The starting design is a 93-residue helical minibinder that lies against an endonuclease from Erwiniaceae, making contact mainly through its first and fourth helices.

Target sequence: MGKYYYVNTKAGSAGVYRVHTAHCPSLPSLNDRFFLGTFYAPLDAIKQARKYYAYAEGCKTCCPQRKNKEKIIKNQSVTTIMPSC

Starting design: SELARARLMARDRFERMRPVLQAPEIKELMLRSLRETREHGRPMSARDREELLRLMLKNGYSRDDAREFYPFIEQLQAEPLVRDAFMERVRNQ

In silico complex, binder last:
């Protein structure tokens, strides 16, 4: 199912607020994190965190963003790009 | 600002939990527990957590539906600005 995600409430160096899963070895203490909710993918949790912190990014350990595209079955989006009017 | 962020966090949480909070006994339990944290520094007790689960099940929610509430309540009790904004929204509904 989905996983619980948290965001640091204190920025790291460079002003970035990191997003973690609940089991991340780097998960901050209760007073230094905010529960984002349940998400199936790190990007969804990061989007939620960016509503609160403009410079929110995934933790490199537990939220490997874009670097885990190796098993992305080709984009299934059959999108009709033609404008209708 | 920190207050504006807290209000946004509280709004998003309230909207996510709005259906559950329509049950009067759940609403009353949540407000009482959060008030005790605000006024006395007490976190939600194990008894209140068990009662919340019971009430959610009674109102047709699953254990999985209830599971997300516990970390959210824990965070509300750790974040006074978010907690107070959340309580205000619950009272005004």
């Amino acid at each position: 199912m989905g996983k619980y995600y948290y965001v640091n409430t204190k920025a790291g160096s460079a002003g970035v607020y990191r997003v973690h899963t609940a089991h991340c070895p780097s998960l901050p203490s209760l007073n230094d994190r905010f529960f984002l909710g349940t998400f199936y993918a790190p990007l969804d949790a990061i989007k939620q965190a960016r509503k609160y912190y403009a410079y929110a990014e995934g933790c490199k350990t537990c939220c490997p963003q874009r670097k885990n595209k190796e098993k992305i079955i080709k984009n299934q989006s059959v999108t009709t790009i033609m404008p209708s009017c | 600002s920190e207050l504006a962020r807290a209000r946004l966090m509280a709004r998003d949480r309230f909207e996510r939990m709005r259906p559950v909070l329509q049950a009067p006994e759940i609403k009353e339990l949540m407000l009482r527990s959060l008030r005790e944290t605000r006024e006395h520094g007490r976190p939600m007790s194990a008894r209140d957590r068990e009662e919340l689960l019971r009430l959610m099940l009674k109102n047709g929610y699953s254990r999985d539906d209830a599971r997300e509430f516990y970390p959210f309540i824990e965070q509300l009790q750790a974040e006074p600005l978010v907690r107070d904004a959340f309580m205000e929204r619950v009272r005004n509904q």

On binder helix 1, Arg5, Leu8, Met9 and Asp12 gather around the target's Tyr52, with Met9 also reaching Phe34 and Tyr53. Helix 4 runs across the target's strands, where binder Glu68, Pro71, Phe72 and Gln75 all meet target Phe35. Nothing here is measured at the bench: all structures and effects on binding are computed.

## E79R

What happens when E79R reverses a charge in the loop after helix 4?

Predicted affinity is higher. Glu79 only grazes the target, whereas arginine rests against target Thr9 and hydrogen-bonds to it and to the Asn31 backbone. Its reach and hydrogen-bond donors probably suit this polar loop. Binder Asp12 also gains a hydrogen bond to target Gln48. This candidate becomes the working design.

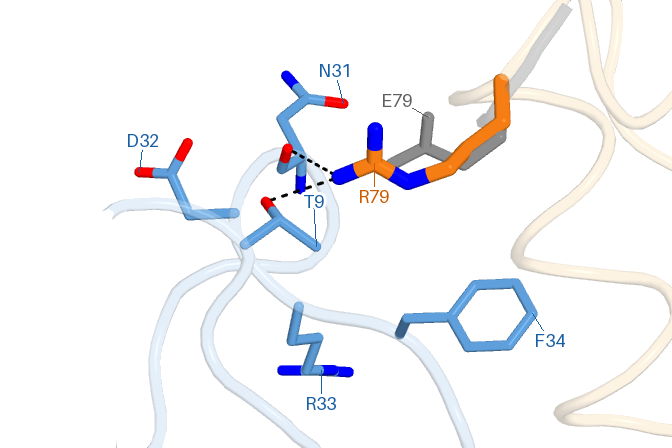
E79R near target Thr9, Asn31 and Arg33, with the old side chain gray, the new one orange and target residues blue. These views use one predicted model apiece and draw its polar contacts as dashes; the description keeps to bonds found in a majority of the models.

## D12S, R67L and E68Y

How does a candidate with D12S, R67L and E68Y fare?

It is predicted to weaken binding greatly, and no reliable pose emerges. In the working design, Asp12 hydrogen-bonds to target Gln48 and Tyr52, Glu68 to Thr38, and the backbones of Arg67 and Glu68 to Tyr4. Losing the carboxylates may matter, but the substitutions cannot be judged separately.

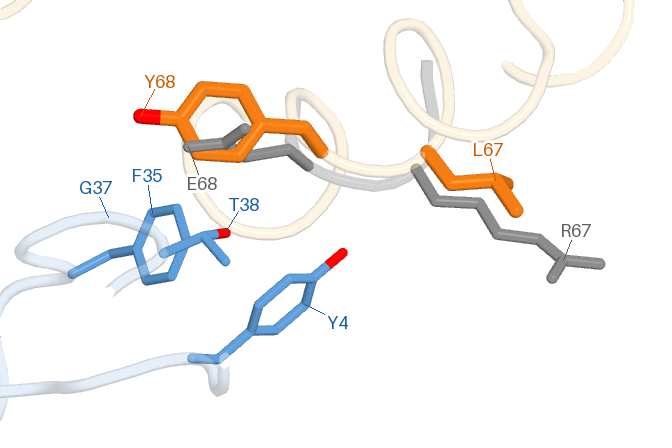
E68Y and R67L beside target Tyr4, Phe35 and Thr38.

## R5N, E74A and Q75R

What comes of combining R5N, E74A and Q75R?

The predicted effect is strongly negative, leaving the placement uncertain. The original residues touch separate patches of the target: Arg5 lies on Tyr52 and Tyr53, Glu74 on Leu30, and Gln75 hydrogen-bonds to the backbone of Phe34 and Phe35. Disturbing any could contribute.

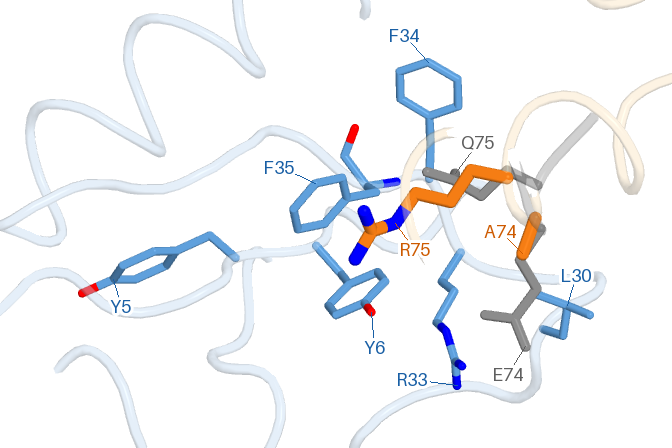
Q75R and E74A, overlaid on the earlier pose, near target Leu30, Phe34 and Phe35.

## R5Y, R13E and R67L

And if R5Y, R13E and R67L replace three arginines?

Predicted affinity is far lower, with no trustworthy pose. Binder Arg13 normally lies on target Phe34 and hydrogen-bonds to the Phe35 backbone. Glutamate cannot donate such a bond, a plausible cost, although the other substitutions cloud the explanation.

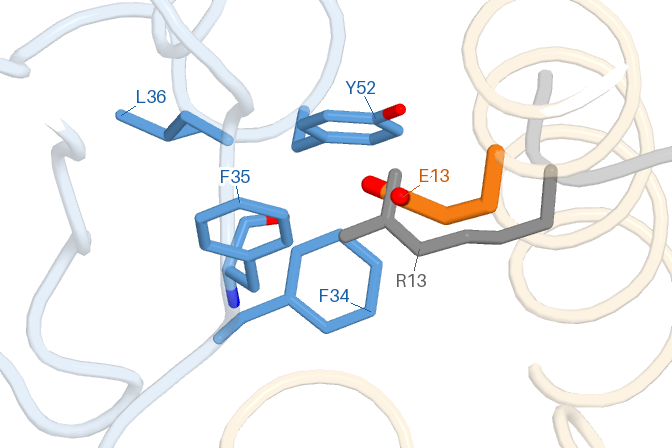
R13E with target Phe34, Phe35 and Leu36.

## V82I

What does V82I do on helix 5?

It is predicted to weaken binding. Val82 has no steady target contact in the working design, and the larger isoleucine reaches target Phe34. However, the hydrogen bonds from binder Asp12 to Gln48 and from Arg79 to the Asn31 backbone disappear, which may outweigh the added packing.

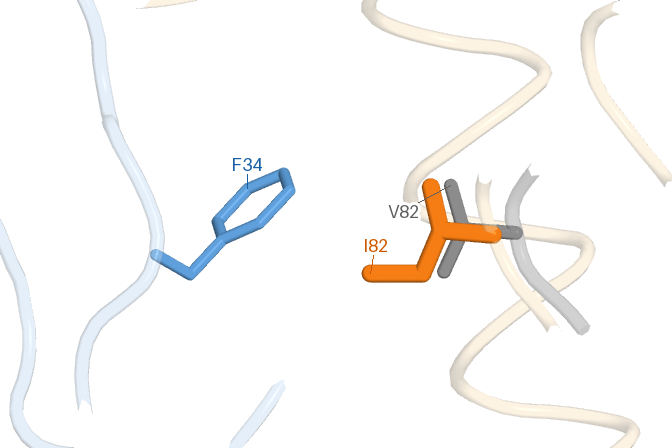
V82I next to target Phe34.

## M9E

What follows from M9E on helix 1?

Predicted affinity falls steeply, and the binder cannot be placed with confidence. Met9 nestles among target Phe34, Tyr52 and Tyr53. A flexible, nonpolar side chain suits those rings, whereas a carboxylate would probably have to shed water with little compensation.

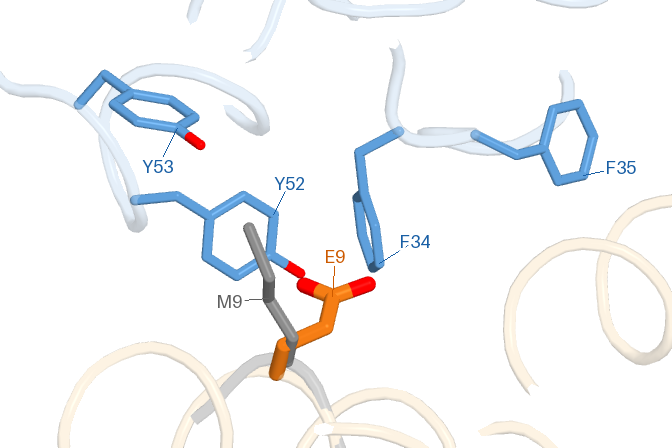
M9E, overlaid on the earlier pose, among target Phe34, Tyr52 and Tyr53.

## F72Y

How does F72Y, which adds a hydroxyl, compare?

Predicted affinity is about the same. Tyrosine keeps the ring's contact with target Phe35 and also reaches Gly37, while binder Gln75 loses its hydrogen bond to the Phe35 backbone. Gain and loss may cancel, and the working design keeps Phe72.

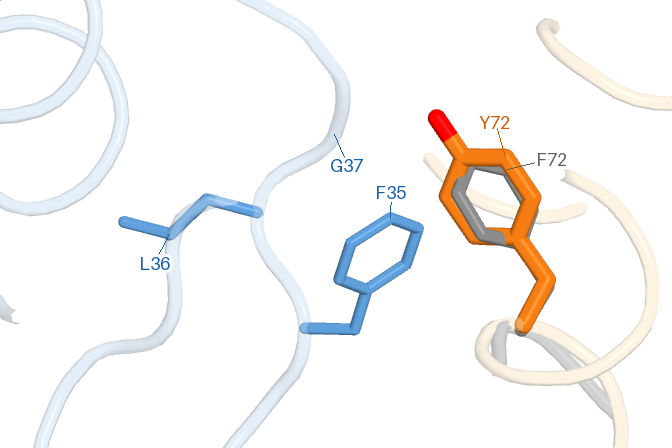
F72Y beside target Phe35 and Gly37.

## L8Q, M9E and R67P

What is the effect of L8Q, M9E and R67P together?

Binding is predicted to weaken sharply, without a dependable pose. Leu8 and Met9 provide nonpolar cover for target Tyr52, and both become polar, while proline may strain helix 4. M9E has a similar effect alone, so little is learned about its companions.

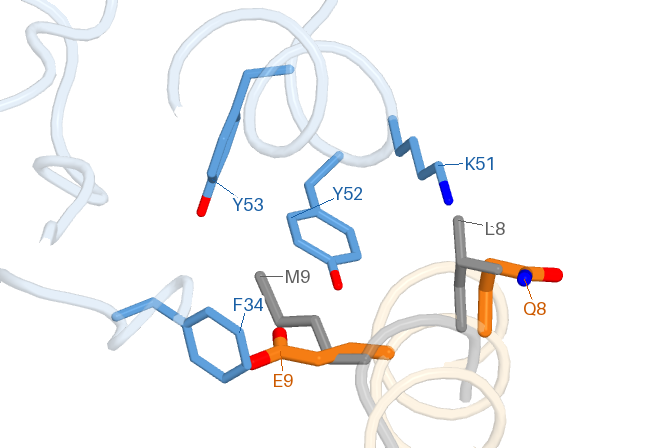
M9E and L8Q, overlaid on the earlier pose, near target Phe34, Tyr52 and Tyr53.

## E68Q, E74S and R79Q

Where do E68Q, E74S and R79Q take the design?

Predicted affinity is much lower. Gln68 only brushes target Tyr4, Phe35 and Thr38, where glutamate sits closely. Ser74 still touches Leu30. Gln79 hydrogen-bonds to the backbone of Asn31 and Arg33 but loses arginine's hold on Thr9. The losses at binder positions 68 and 79 are both possible causes.

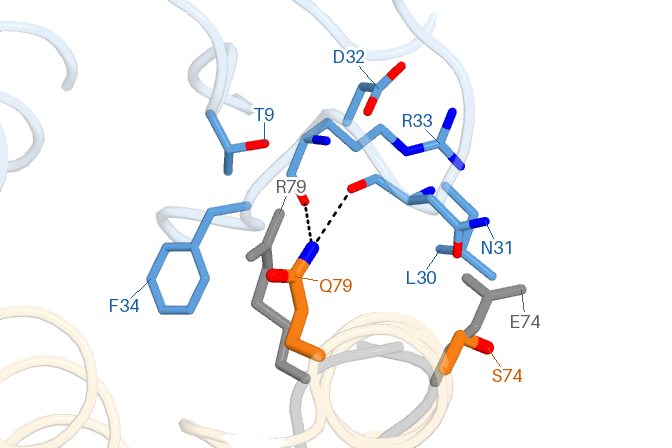
R79Q and E74S near target Thr9, Leu30, Asn31 and Arg33.

## P71T

What does P71T do within helix 4?

Its predicted effect is heavily negative. Pro71 sits against target Tyr4 and Phe35, but threonine makes no lasting contact. The pose shifts, parting binder Arg5 from Tyr52 and breaking the Arg67 backbone bond to Tyr4. Proline's compact ring appears to help seat the whole binder.

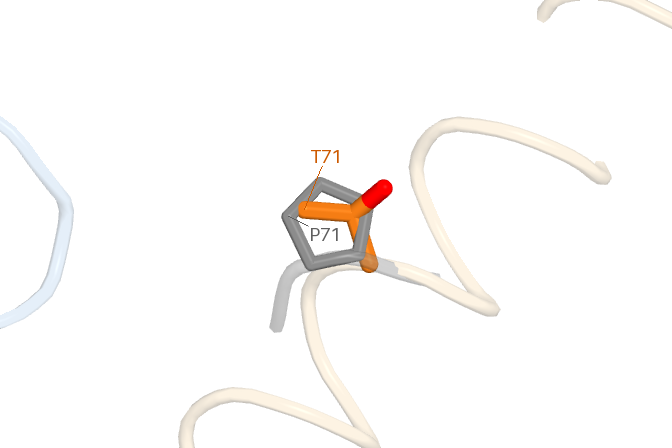
P71T, with the old binder overlaid on the new pose and no target residue near enough to draw.

## F72L

How is binding affected when F72L exchanges a ring for a branched chain?

Predicted affinity is far lower. Leucine still touches target Phe35, so the contacts do not explain the drop. Since tyrosine is tolerated here, a broad aromatic ring may be what matters.

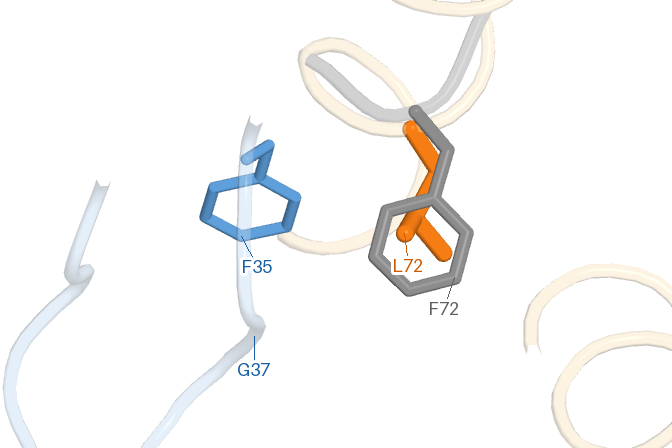
F72L beside target Phe35 and Gly37.

## D12V

What about D12V on helix 1?

This substitution is predicted to weaken binding severely. Asp12 hydrogen-bonds to target Gln48 and Tyr52, while valine scarcely reaches either. Its side chain cannot accept hydrogen bonds, which probably makes it a poor match for this polar spot.

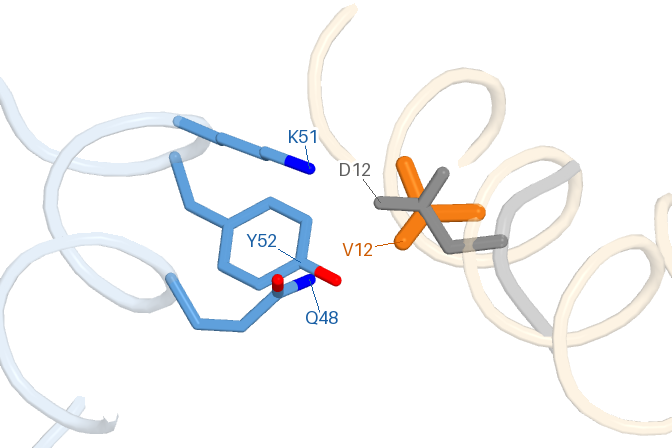
D12V near target Gln48, Lys51 and Tyr52.

## M9Y, P71F and E74I

How do M9Y, P71F and E74I act in combination?

The predicted effect is very negative, and no convincing pose is found. Met9 and Pro71 already fit against the target's aromatic rings, so bulkier replacements may crowd them. The part played by Ile74, replacing a contact with target Leu30, is unknown.

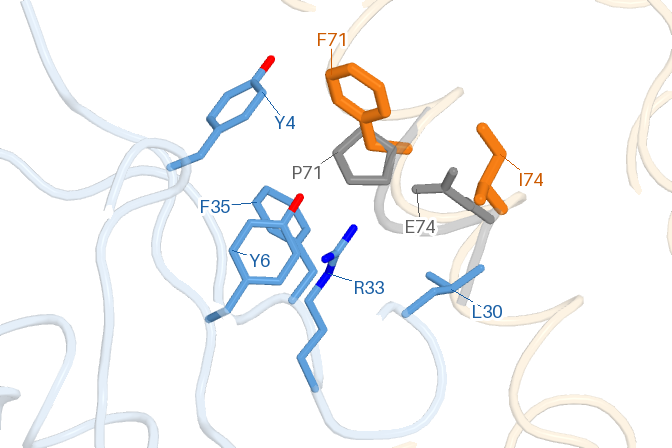
P71F and E74I, overlaid on the earlier pose, near target Tyr4, Leu30 and Phe35.

## L8M, M9Q and R67G

What results from L8M, M9Q and R67G?

Predicted affinity drops a long way, and the pose is unreliable. Glutamine puts a polar amide where Met9 meets target Phe34, Tyr52 and Tyr53, and glycine may loosen helix 4. Neither is isolated, nor is the change to Leu8 beside Tyr52.

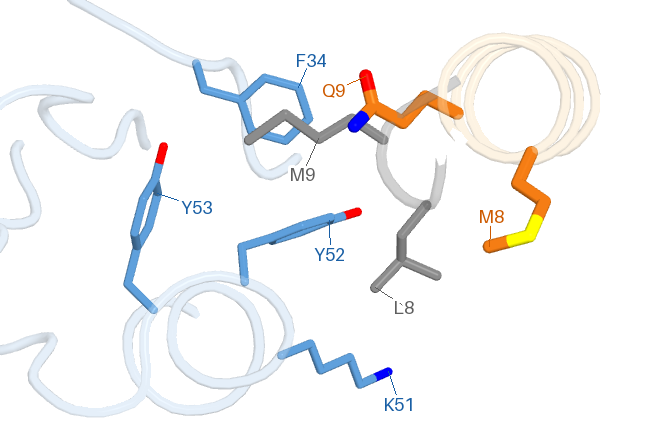
M9Q and L8M by target Phe34, Tyr52 and Tyr53.

## Q75K

What does Q75K do on its own?

It is predicted to weaken binding drastically, leaving no credible pose. Gln75 lies against target Phe34 and Phe35 and hydrogen-bonds to their backbone. An amide can both donate and accept, whereas lysine, like the arginine tried earlier, only donates and brings a charge. That may suit this strand edge poorly.

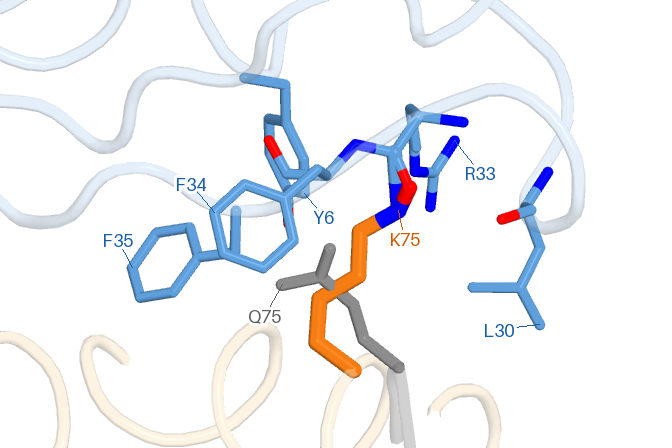
Q75K near target Arg33, Phe34 and Phe35.

## R13M, E68Q and E74K

How does the candidate carrying R13M, E68Q and E74K compare?

Predicted affinity is essentially unchanged. Met13 keeps target Phe34 but loses the Phe35 backbone bond, Gln68 keeps only Tyr4, and Lys74 still touches Leu30. Binder Gln75 loses its bond to Phe34, and Arg11 approaches the like-charged target Lys51. New hydrogen bonds from binder Arg16 and Arg79 to the backbone of Leu36 and Arg33, respectively, may compensate. The working design stays as it is.

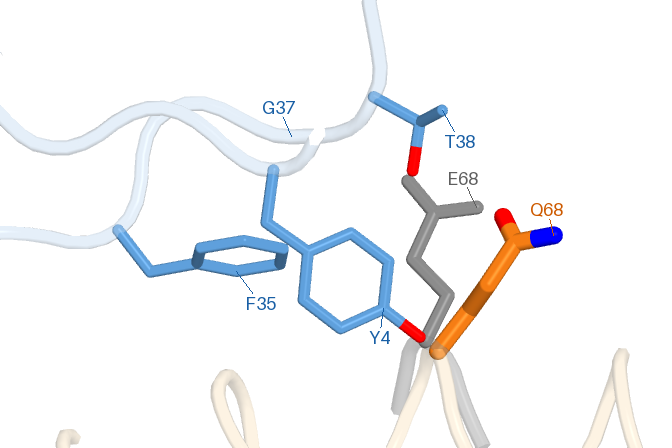
E68Q beside target Tyr4, Phe35 and Thr38.

## R13H, R67L and A78T

What happens with R13H, R67L and A78T?

Together they are predicted to strengthen binding. His13 preserves the hydrogen bond to the target's Phe35 backbone and lies against Phe35 as well as Phe34, plausibly because its ring suits aromatic neighbours. Thr78 touches Asn31, where alanine touches Leu30. Leu67 only skims Tyr4, losing the backbone bond, and binder Phe72 leaves Phe35.

Binder Arg16 and Arg79 gain hydrogen bonds to the backbone of target Leu36 and Arg33, respectively. No single substitution can take the credit, but all three carry forward into the working design.

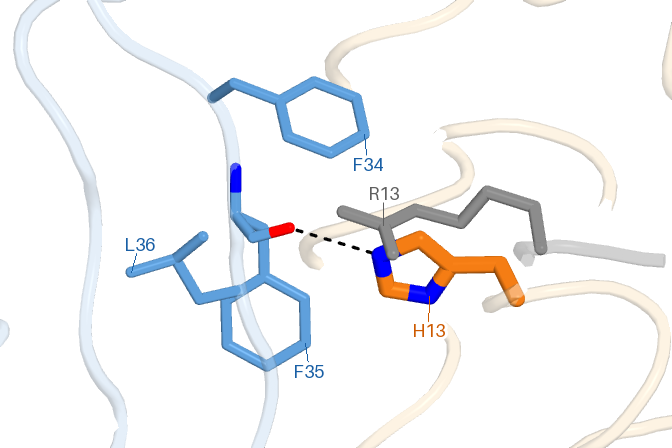
R13H with target Phe34, Phe35 and Leu36.

## R79H

What does R79H do in the binder's loop?

Its predicted effect is negative. Histidine keeps the bond to the target's Arg33 backbone and touches Phe34, but gives up Thr9 and Asn31, probably for lack of reach. Binder His13 also loses Phe35, and Arg16 loses Leu36. Added packing by Leu8 on Lys51 and Phe72 on Phe35 apparently does not compensate.

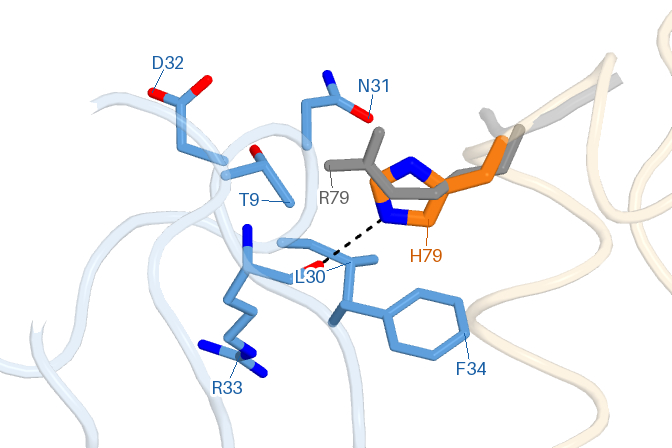
R79H near target Thr9, Asn31, Arg33 and Phe34.

## R5S

And R5S, near the start of helix 1?

Predicted affinity is much lower. Serine still hydrogen-bonds to the backbone of target Tyr52, but arginine's packing against Tyr52 and Tyr53 is gone. The long side chain covering those rings seems to supply something the hydrogen bond alone cannot.

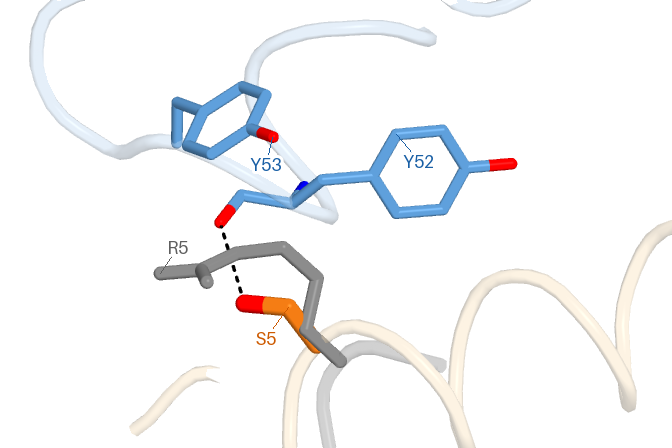
R5S beside target Tyr52 and Tyr53.

## What this target wants

The best design carries E79R, R13H, R67L and A78T. Its predicted affinity is far higher than that of the starting design, and its interface is modelled with confidence.

Final design: SELARARLMARDHFERMRPVLQAPEIKELMLRSLRETREHGRPMSARDREELLRLMLKNGYSRDDALEFYPFIEQLQTRPLVRDAFMERVRNQ

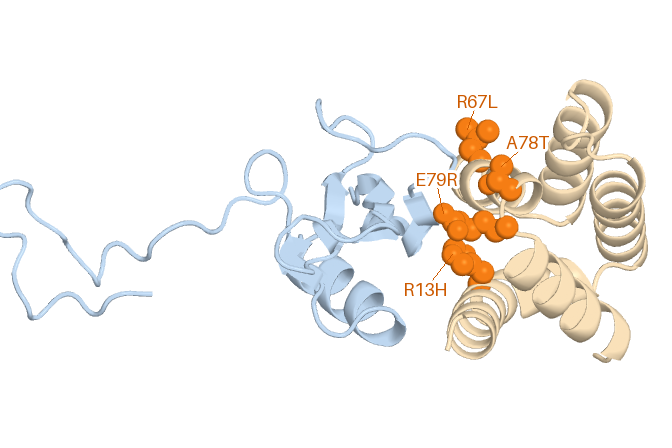
The final complex, with the target pale blue, the binder pale orange and side chains that differ from the start as orange spheres.

The predictions favor close cover of the target's aromatic residues. Around target Tyr52 and Tyr53, that means a long Arg5 and a flexible, nonpolar Met9 on the binder, with Asp12 accepting hydrogen bonds from Gln48 and Tyr52. Around target Tyr4, Phe34 and Phe35, they favor a compact Pro71, an aromatic ring at binder position 72 and a neutral amide at 75. Arginine is preferred at 79, where it reaches the target's Thr9 and the backbone of Asn31 and Arg33. His13, Leu67 and Thr78 are supported only as a group.

The predictions argue against a carboxylate at binder position 9, a positive charge at 75, short side chains at 5 and 79, valine at 12, threonine at 71 and leucine at 72. Extra packing, as with Ile82, is not favored when hydrogen bonds elsewhere are lost with it.